Nanobody variants against a Bacillales S-adenosylmethionine decarboxylase

The target is the proenzyme of S-adenosylmethionine decarboxylase from Bacillales, an enzyme of polyamine synthesis. The site spans one face of a helix, the loop and strand that follow it, and the end of the chain shown.

Target sequence: MMEEYSTFGRHCAVDAWGIDFELINDAEFLKSRMVEAAEKSGAHVLSVQYKQFEPQGATVLVLLSESHLSIHTYPEKGFAALDCYTCGDTVDPEVAINYLLGILKPETAYPKLLKRGEGPIEIIR

Starting nanobody (VHH) sequence: QLQLQESGPGLVKPSETLSLTCTVSGGDSSLLLFYWGWIRQPPGKGLEWIGHIFVGQDPRYNPSLENRVTISVDTSKNQFSLKLSSVTAADTAVYYCARSLVINRRRFDESIDYRGQGTLVTVSS

Predicted structure:
């Protein structure tokens, strides 16, 4: 009942290091995997913007019905910054991020999960 | 605070299967986004990596044990398990379950941020 018009959301942010250059320097590959990740989580994809940068690097932004999934990569450093924000409690943003981490296989990942929209932003983990 | 608890029989007969479960609890615990694994310490020896798993991916095992080891996950119970078949006296050890941020098997035991208290398993006739 209160959740019908709730401002509640969860926001998962991850810094991932030690990723193969070729995986994160391929914007088309990343776009396709990002859409798969969103769908695996039960989210509904509305649109995707993405850019393959020169000489390297990529950004993919996936617009979801009530939020987003994004990645920014620095292949020369083996690094990707990921985040997923989902409104409500039906789509867990960690599911999409977990799917992507399984594909990217970083050597190290540093996640944070936030609860938002119900008072001060709270760090869950 | 995140807690990891090993459970299972402390005595196993030679040639049988050693079976342990790790239950993860505390805080807003979740198995997503992290690497979960098993290590052991035989009497008078150093720590030996057994294997680890990332949810949604195939597990990875120590090559010296891979023919006898199975690691599995039950995300609905926040548990993961170890089965080691055809045990001998050489498998007597303190077994620990653990969480790590690192997927490289040679560094799993060096990157553990949470570990259970350990459980002694003795293989004896």
């Amino acid at each position: 009942m209160m959740e019908e018009y709730s401002t509640f959301g969860r926001h998962c942010a991850v810094d991932a290091w030690g990723i193969d250059f070729e995986l994160i320097n391929d914007a088309e590959f990343l776009k396709s995997r990002m859409v798969e990740a969103a769908e695996k989580s039960g989210a509904h994809v509305l649109s995707v913007q993405y850019k393959q940068f020169e000489p390297q690097g990529a950004t993919v932004l996936v617009l979801l019905s009530e939020s987003h999934l994004s990645i920014h990569t620095y292949p020369e450093k083996g690094f990707a910054a990921l985040d997923c924000y989902t409104c409500g409690d039906t789509v867990d943003p960690e599911v999409a991020i977990n799917y992507l981490l399984g594909i990217l296989k970083p050597e190290t990942a540093y996640p944070k999960l936030l609860k938002r929209g119900e008072g001060p932003i709270e760090i869950i983990r | 605070q995140l807690q990891l608890q090993e459970s299972g029989p402390g005595l196993v007969k030679p040639s049988e299967t050693l079976s342990l479960t790790c239950t993860v609890s505390g805080g807003d615990s979740s198995l997503l986004l992290f690497y979960w694994g098993w290590i052991r310490q035989p009497p008078g020896k150093g720590l030996e990596w057994i294997g680890h798993i990332f949810v949604g991916q195939d597990p990875r095992y120590n090559p010296s044990l891979e023919n006898r080891v199975t690691i599995s996950v039950d995300t609905s119970k926040n548990q993961f398990s170890l089965k080691l078949s055809s045990v001998t006296a050489a498998d007597t050890a303190v077994y620990y379950c653990a969480r790590s941020l690192v997927i490289n098997r040679r560094r799993f035991d060096e990157s553990i941020d949470y570990r259970g208290q350990g459980t002694l398993v003795t293989v004896s006739s």

Residues are numbered sequentially along each chain, not by an antibody scheme. At the start, the binder's CDR1 and CDR2 loops meet the target helix from E94 to G102, CDR1 also reaches target I124 and R125, and CDR3 lies beside target P106 to Y110. All structures here are computer models, and every effect on binding is predicted from them, not measured. Each round tests one or more swaps against the baseline, the best design so far.

1. What does V102R do in the binder's CDR3? Predicted binding stays about the same, and the baseline keeps valine. V102 only grazes target E107 and T108, while the longer arginine rests against T108. It forms no salt bridge with the acidic E107, and the closer contact alone brings no clear benefit.

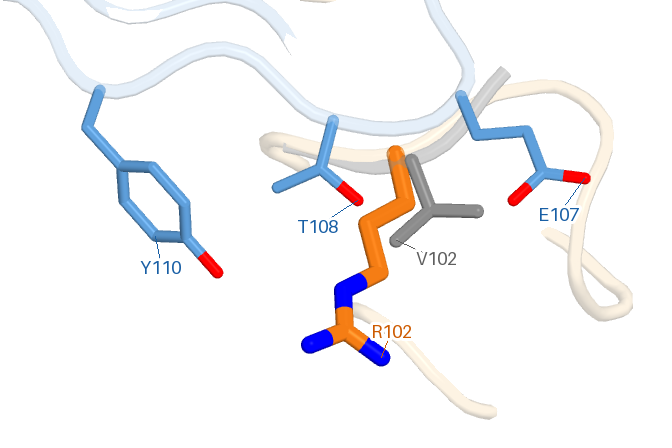
V102R is shown with the old side chain in gray, the new one in orange, and target E107, T108 and Y110 in blue. These views use one predicted model apiece and draw its polar contacts as dashes; some don't hold up in repeat predictions, and the text doesn't count them.

2. How does the binder respond to F54H in CDR2? Predicted affinity decreases sharply, so F54 stays. Its ring lies against N98, L101 and G102 of the target helix, where glycine leaves room for a flat, nonpolar group. Histidine is smaller and more polar, and probably covers this patch poorly, though the variant cannot be placed reliably enough to show its contacts.

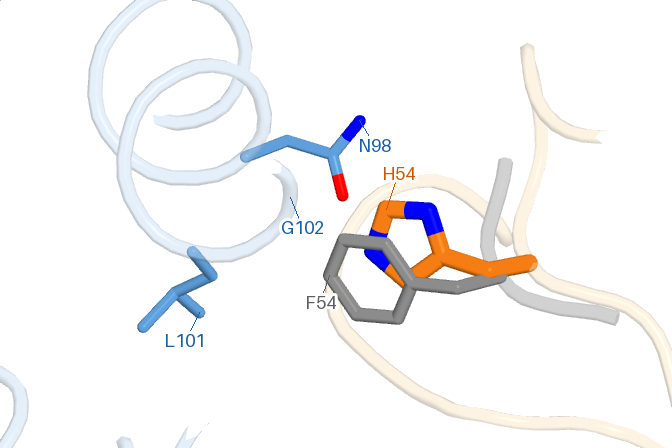
F54H is shown beside target N98, L101 and G102.

3. What follows from S30G in CDR1? Computed binding is essentially unchanged, and the swap is set aside. Binder S30 brushes target E94 and R125, and glycine keeps only a faint contact with R125. The serine hydroxyl seems to contribute little.

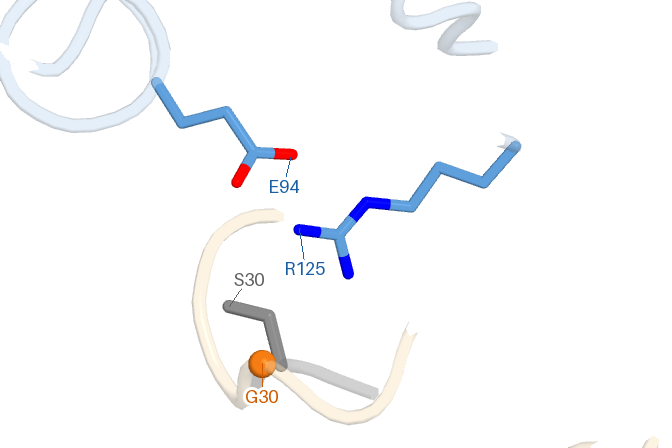
S30G appears with target E94 and R125.

4. What happens when L33V and F34A in CDR1 are combined with N104D in CDR3? The result is a better predicted binder and becomes the baseline. Like the leucine before it, V33 sits against target E94, I97, N98 and P111, with a backbone hydrogen bond to N98. A34 gives up the phenylalanine's contact with target P111 and only skims R125. D104 settles on target T108, whereas N104 has no consistent partner.

CDR3 also shifts along the target strand. Binder I103 leaves target P106 and trades its backbone hydrogen bond with E107 for one with A109. Binder V102 now meets target Y110, and binder L101 meets target R125. The smaller CDR1 side chains may allow this rearrangement, but this round alone cannot divide the credit among the swaps.

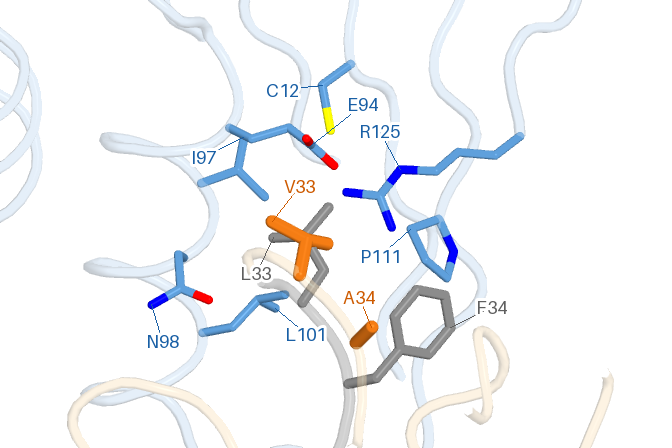
L33V and F34A are shown among target residues including E94, I97, N98, P111 and R125.

5. Does L101E in the binder's CDR3 change anything? Predicted affinity holds about level, and leucine is retained. The leucine leans on target R125. Glutamate keeps that contact, reaches target P111 and forms a salt bridge with K112. The cost of drawing a charged group out of water may cancel what these additions offer.

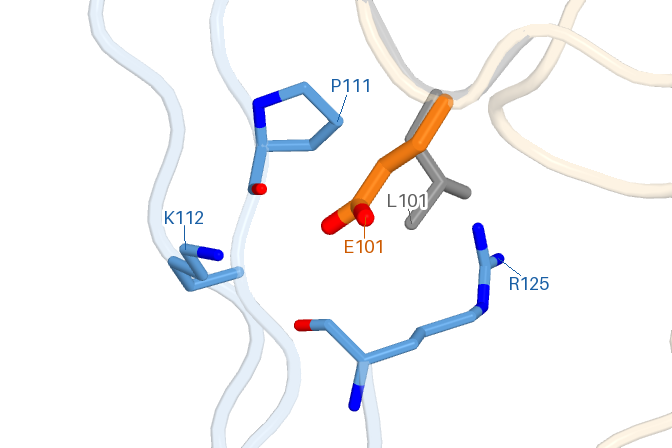
Binder L101E is drawn with target P111, K112 and R125.

6. How does S30W fare in CDR1? Predicted binding is far weaker, and the baseline stands. Serine lightly touches target E94 and R125, while the tryptophan variant has no dependable modelled position. Since glycine is tolerated here, a likely explanation is that the bulky ring does not fit between the loop and the target.

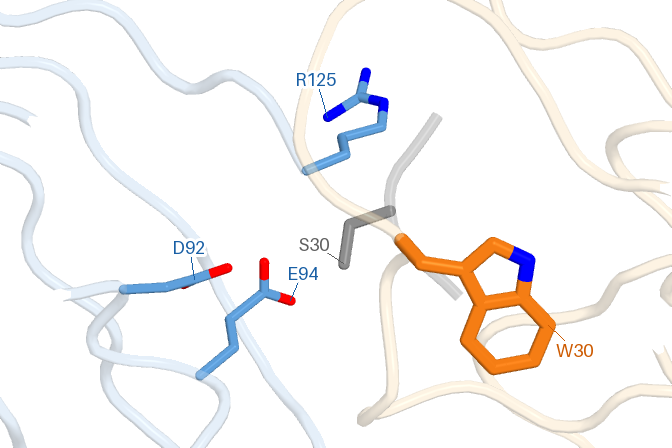
S30W is shown near target D92, E94 and R125.

7. What is the effect of D28F in CDR1? Computed binding hardly moves, so D28 remains. In the baseline, the aspartate lies against target I124 and R125 and forms a salt bridge with R125. Phenylalanine keeps I124 but exchanges R125 for target F8, R10 and K115. Broader packing by the ring appears to make up for the lost charge pair.

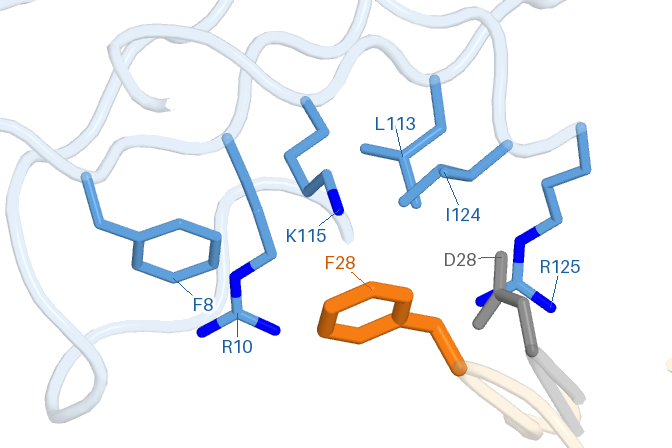
D28F appears among target F8, R10, L113, K115, I124 and R125.

8. What if V33L restores the original CDR1 residue? Predicted affinity decreases, and valine stays. Leucine still meets target E94, I97 and N98, keeps the backbone hydrogen bond to N98 and adds one to R125. However, it loses target P111, and binder Q57 loses its hydrogen bond to target K105. This isolates one swap from round 4 and suggests that the shorter, beta-branched valine fits better in this setting.

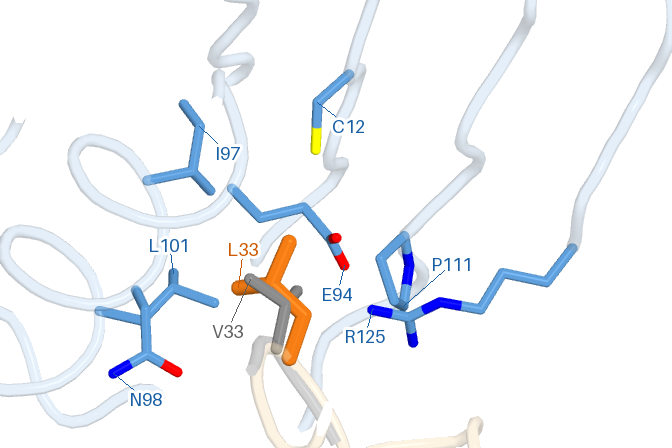
V33L is shown with target residues including E94, I97, N98, P111 and R125.

9. What comes of reversing a CDR3 charge with R99E? Computed binding goes down steeply, and R99 is kept. Binder R99 sits near the like charge of target R125, and glutamate turns that apparent repulsion into a salt bridge. Yet binder D28 then loses both its packing and its salt bridge with R125. The two acids may compete for the same arginine, or R99 may help shape the binder's loops. A new charge pair has to be weighed against what it displaces.

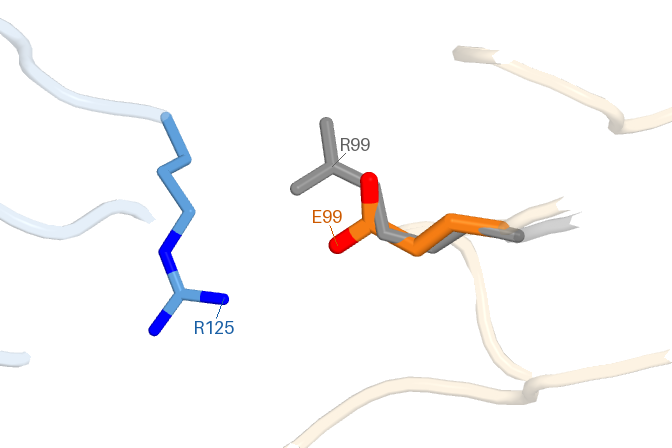
R99E is drawn beside target R125.

10. Where does D28V in CDR1 leave the design? It is a poorer predicted binder, so aspartate stays. Valine forfeits the salt bridge to target R125 and makes only glancing contact with L113, I124 and R125. Unlike phenylalanine, it seems too short to find enough packing in exchange.

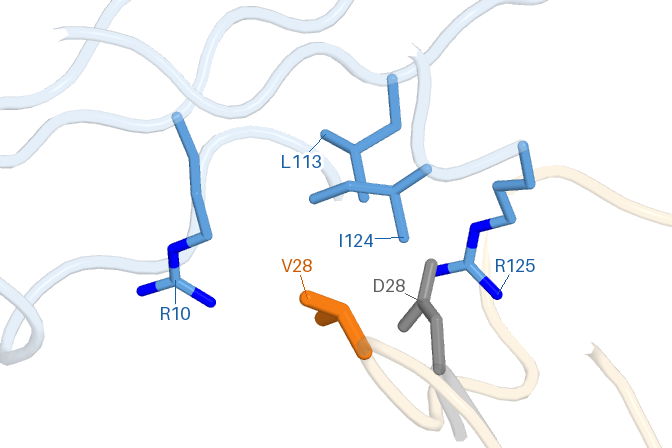
D28V is shown with target R10, L113, I124 and R125.

11. How does L32S in CDR1 affect the design? Predicted binding is much weaker, and the swap is dropped. Binder L32 covers target E94, V95 and N98 on the helix, while its backbone hydrogen-bonds to R125. The serine variant gives no trustworthy arrangement of the complex. A small polar side chain probably cannot replace the leucine's nonpolar surface, which may also hold the loop in place.

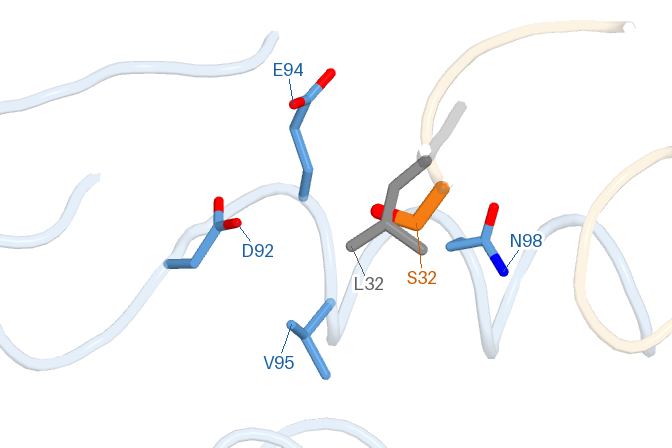
The L32S variant is laid onto the baseline's pose, beside target D92, E94, V95 and N98.

12. Does S111N in CDR3 make a difference? Predicted affinity increases, and this variant is the new baseline. Neither serine nor asparagine at this binder position keeps a lasting contact with the target, so the contacts do not explain the gain. An effect on the shape of CDR3 is possible.

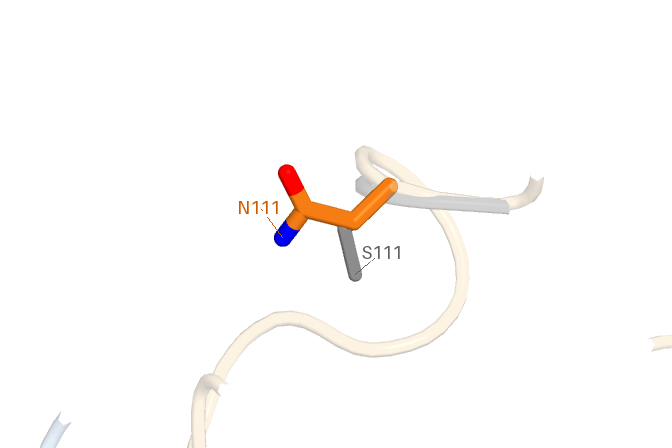
S111N is shown with no target residue close enough to be drawn.

13. What does V33L do now that binder N111 is in place? Computed binding goes down again, and V33 is carried forward. This time both side chains meet target E94, I97, N98 and P111, and the backbone hydrogen bond to N98 persists. The contacts do not account for the difference, but the same outcome on two baselines supports a preference for the more compact valine.

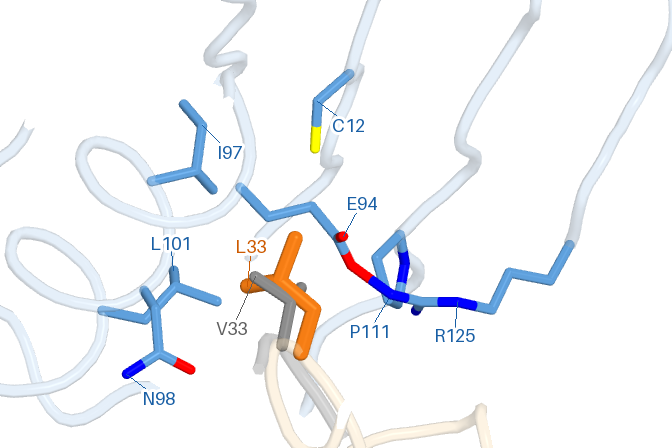
V33L appears among target residues including E94, I97, N98 and P111.

14. What happens with S30D in CDR1? The variant is a far poorer predicted binder, and serine stays. S30 sits at the fringe of target D92, E94 and R125, while the placement of the aspartate variant is too uncertain to read. Repulsion from the two target acids plausibly outweighs any attraction to R125. Together with the glycine and tryptophan results, this points to a position that suits small, uncharged residues.

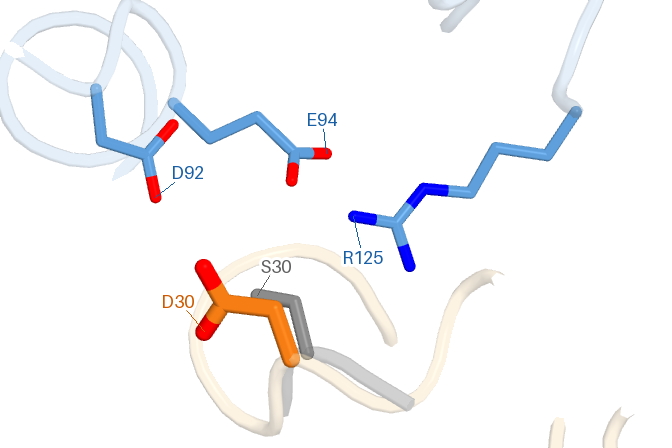
The S30D variant is overlaid on the baseline's pose, near target D92, E94 and R125.

15. How does D109L in CDR3 turn out? Predicted binding is stronger, and the swap joins the baseline. Neither the aspartate nor the leucine engages the target steadily, but binder R106 gains a salt bridge with target E107. Removing a nearby negative charge may free that arginine, or the leucine may alter the loop's shape. Either way, the effect appears to be indirect.

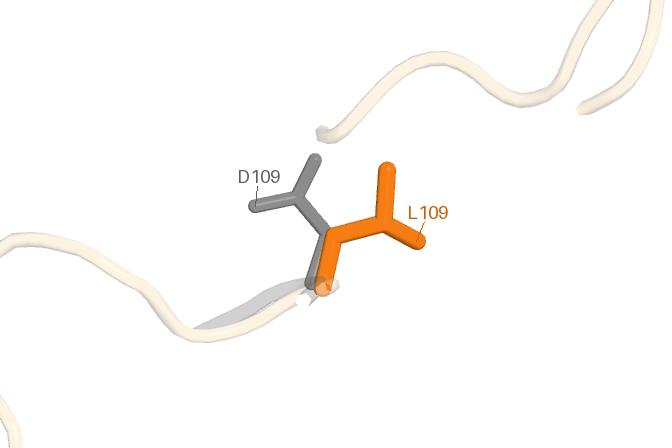
D109L is shown without target residues, as none lies near enough to draw.

The best design overall carries L33V, F34A, N104D, D109L and S111N. It is a far better predicted binder than the start, and its interface is modelled with confidence.

Final sequence: QLQLQESGPGLVKPSETLSLTCTVSGGDSSLLVAYWGWIRQPPGKGLEWIGHIFVGQDPRYNPSLENRVTISVDTSKNQFSLKLSSVTAADTAVYYCARSLVIDRRRFLENIDYRGQGTLVTVSS

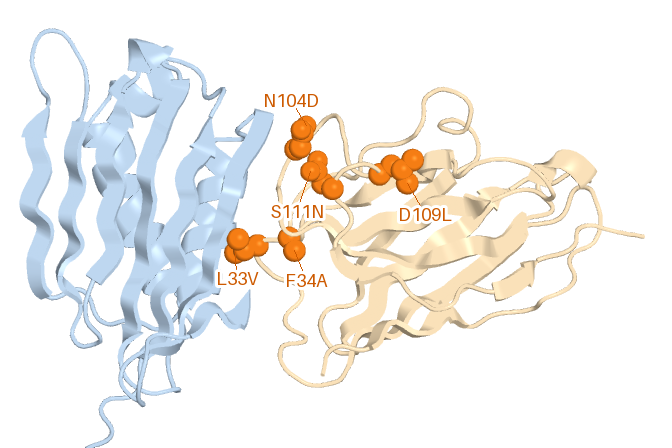
The whole final complex shows the target in pale blue, the binder in pale orange, and the side chains that differ from the start as orange spheres.

What does this target want from a binder? On the helix, the predictions favor nonpolar side chains of fitting size around target N98: leucine at binder position 32, valine over leucine at 33, and phenylalanine at 54. The backbones of binder V33 and V55 hydrogen-bond to that same N98, and binder Q57 reaches target K105. Near the end of the target chain, binder position 28 does about equally well with an aspartate that pairs with R125 or a phenylalanine that finds other packing, while position 30 is best small and neutral.

Along the strand, the favored design pairs backbone with backbone, binder I103 with target A109 and binder R105 with target E107, and binder R106 adds a salt bridge to E107. The predictions also favor binder L109 and N111, although neither has a steady target contact.

The changes they disfavor in the binder are serine at 32, histidine at 54, bulk or negative charge at 30, valine at 28, and glutamate at 99, where an attractive-looking salt bridge comes at the expense of an existing one.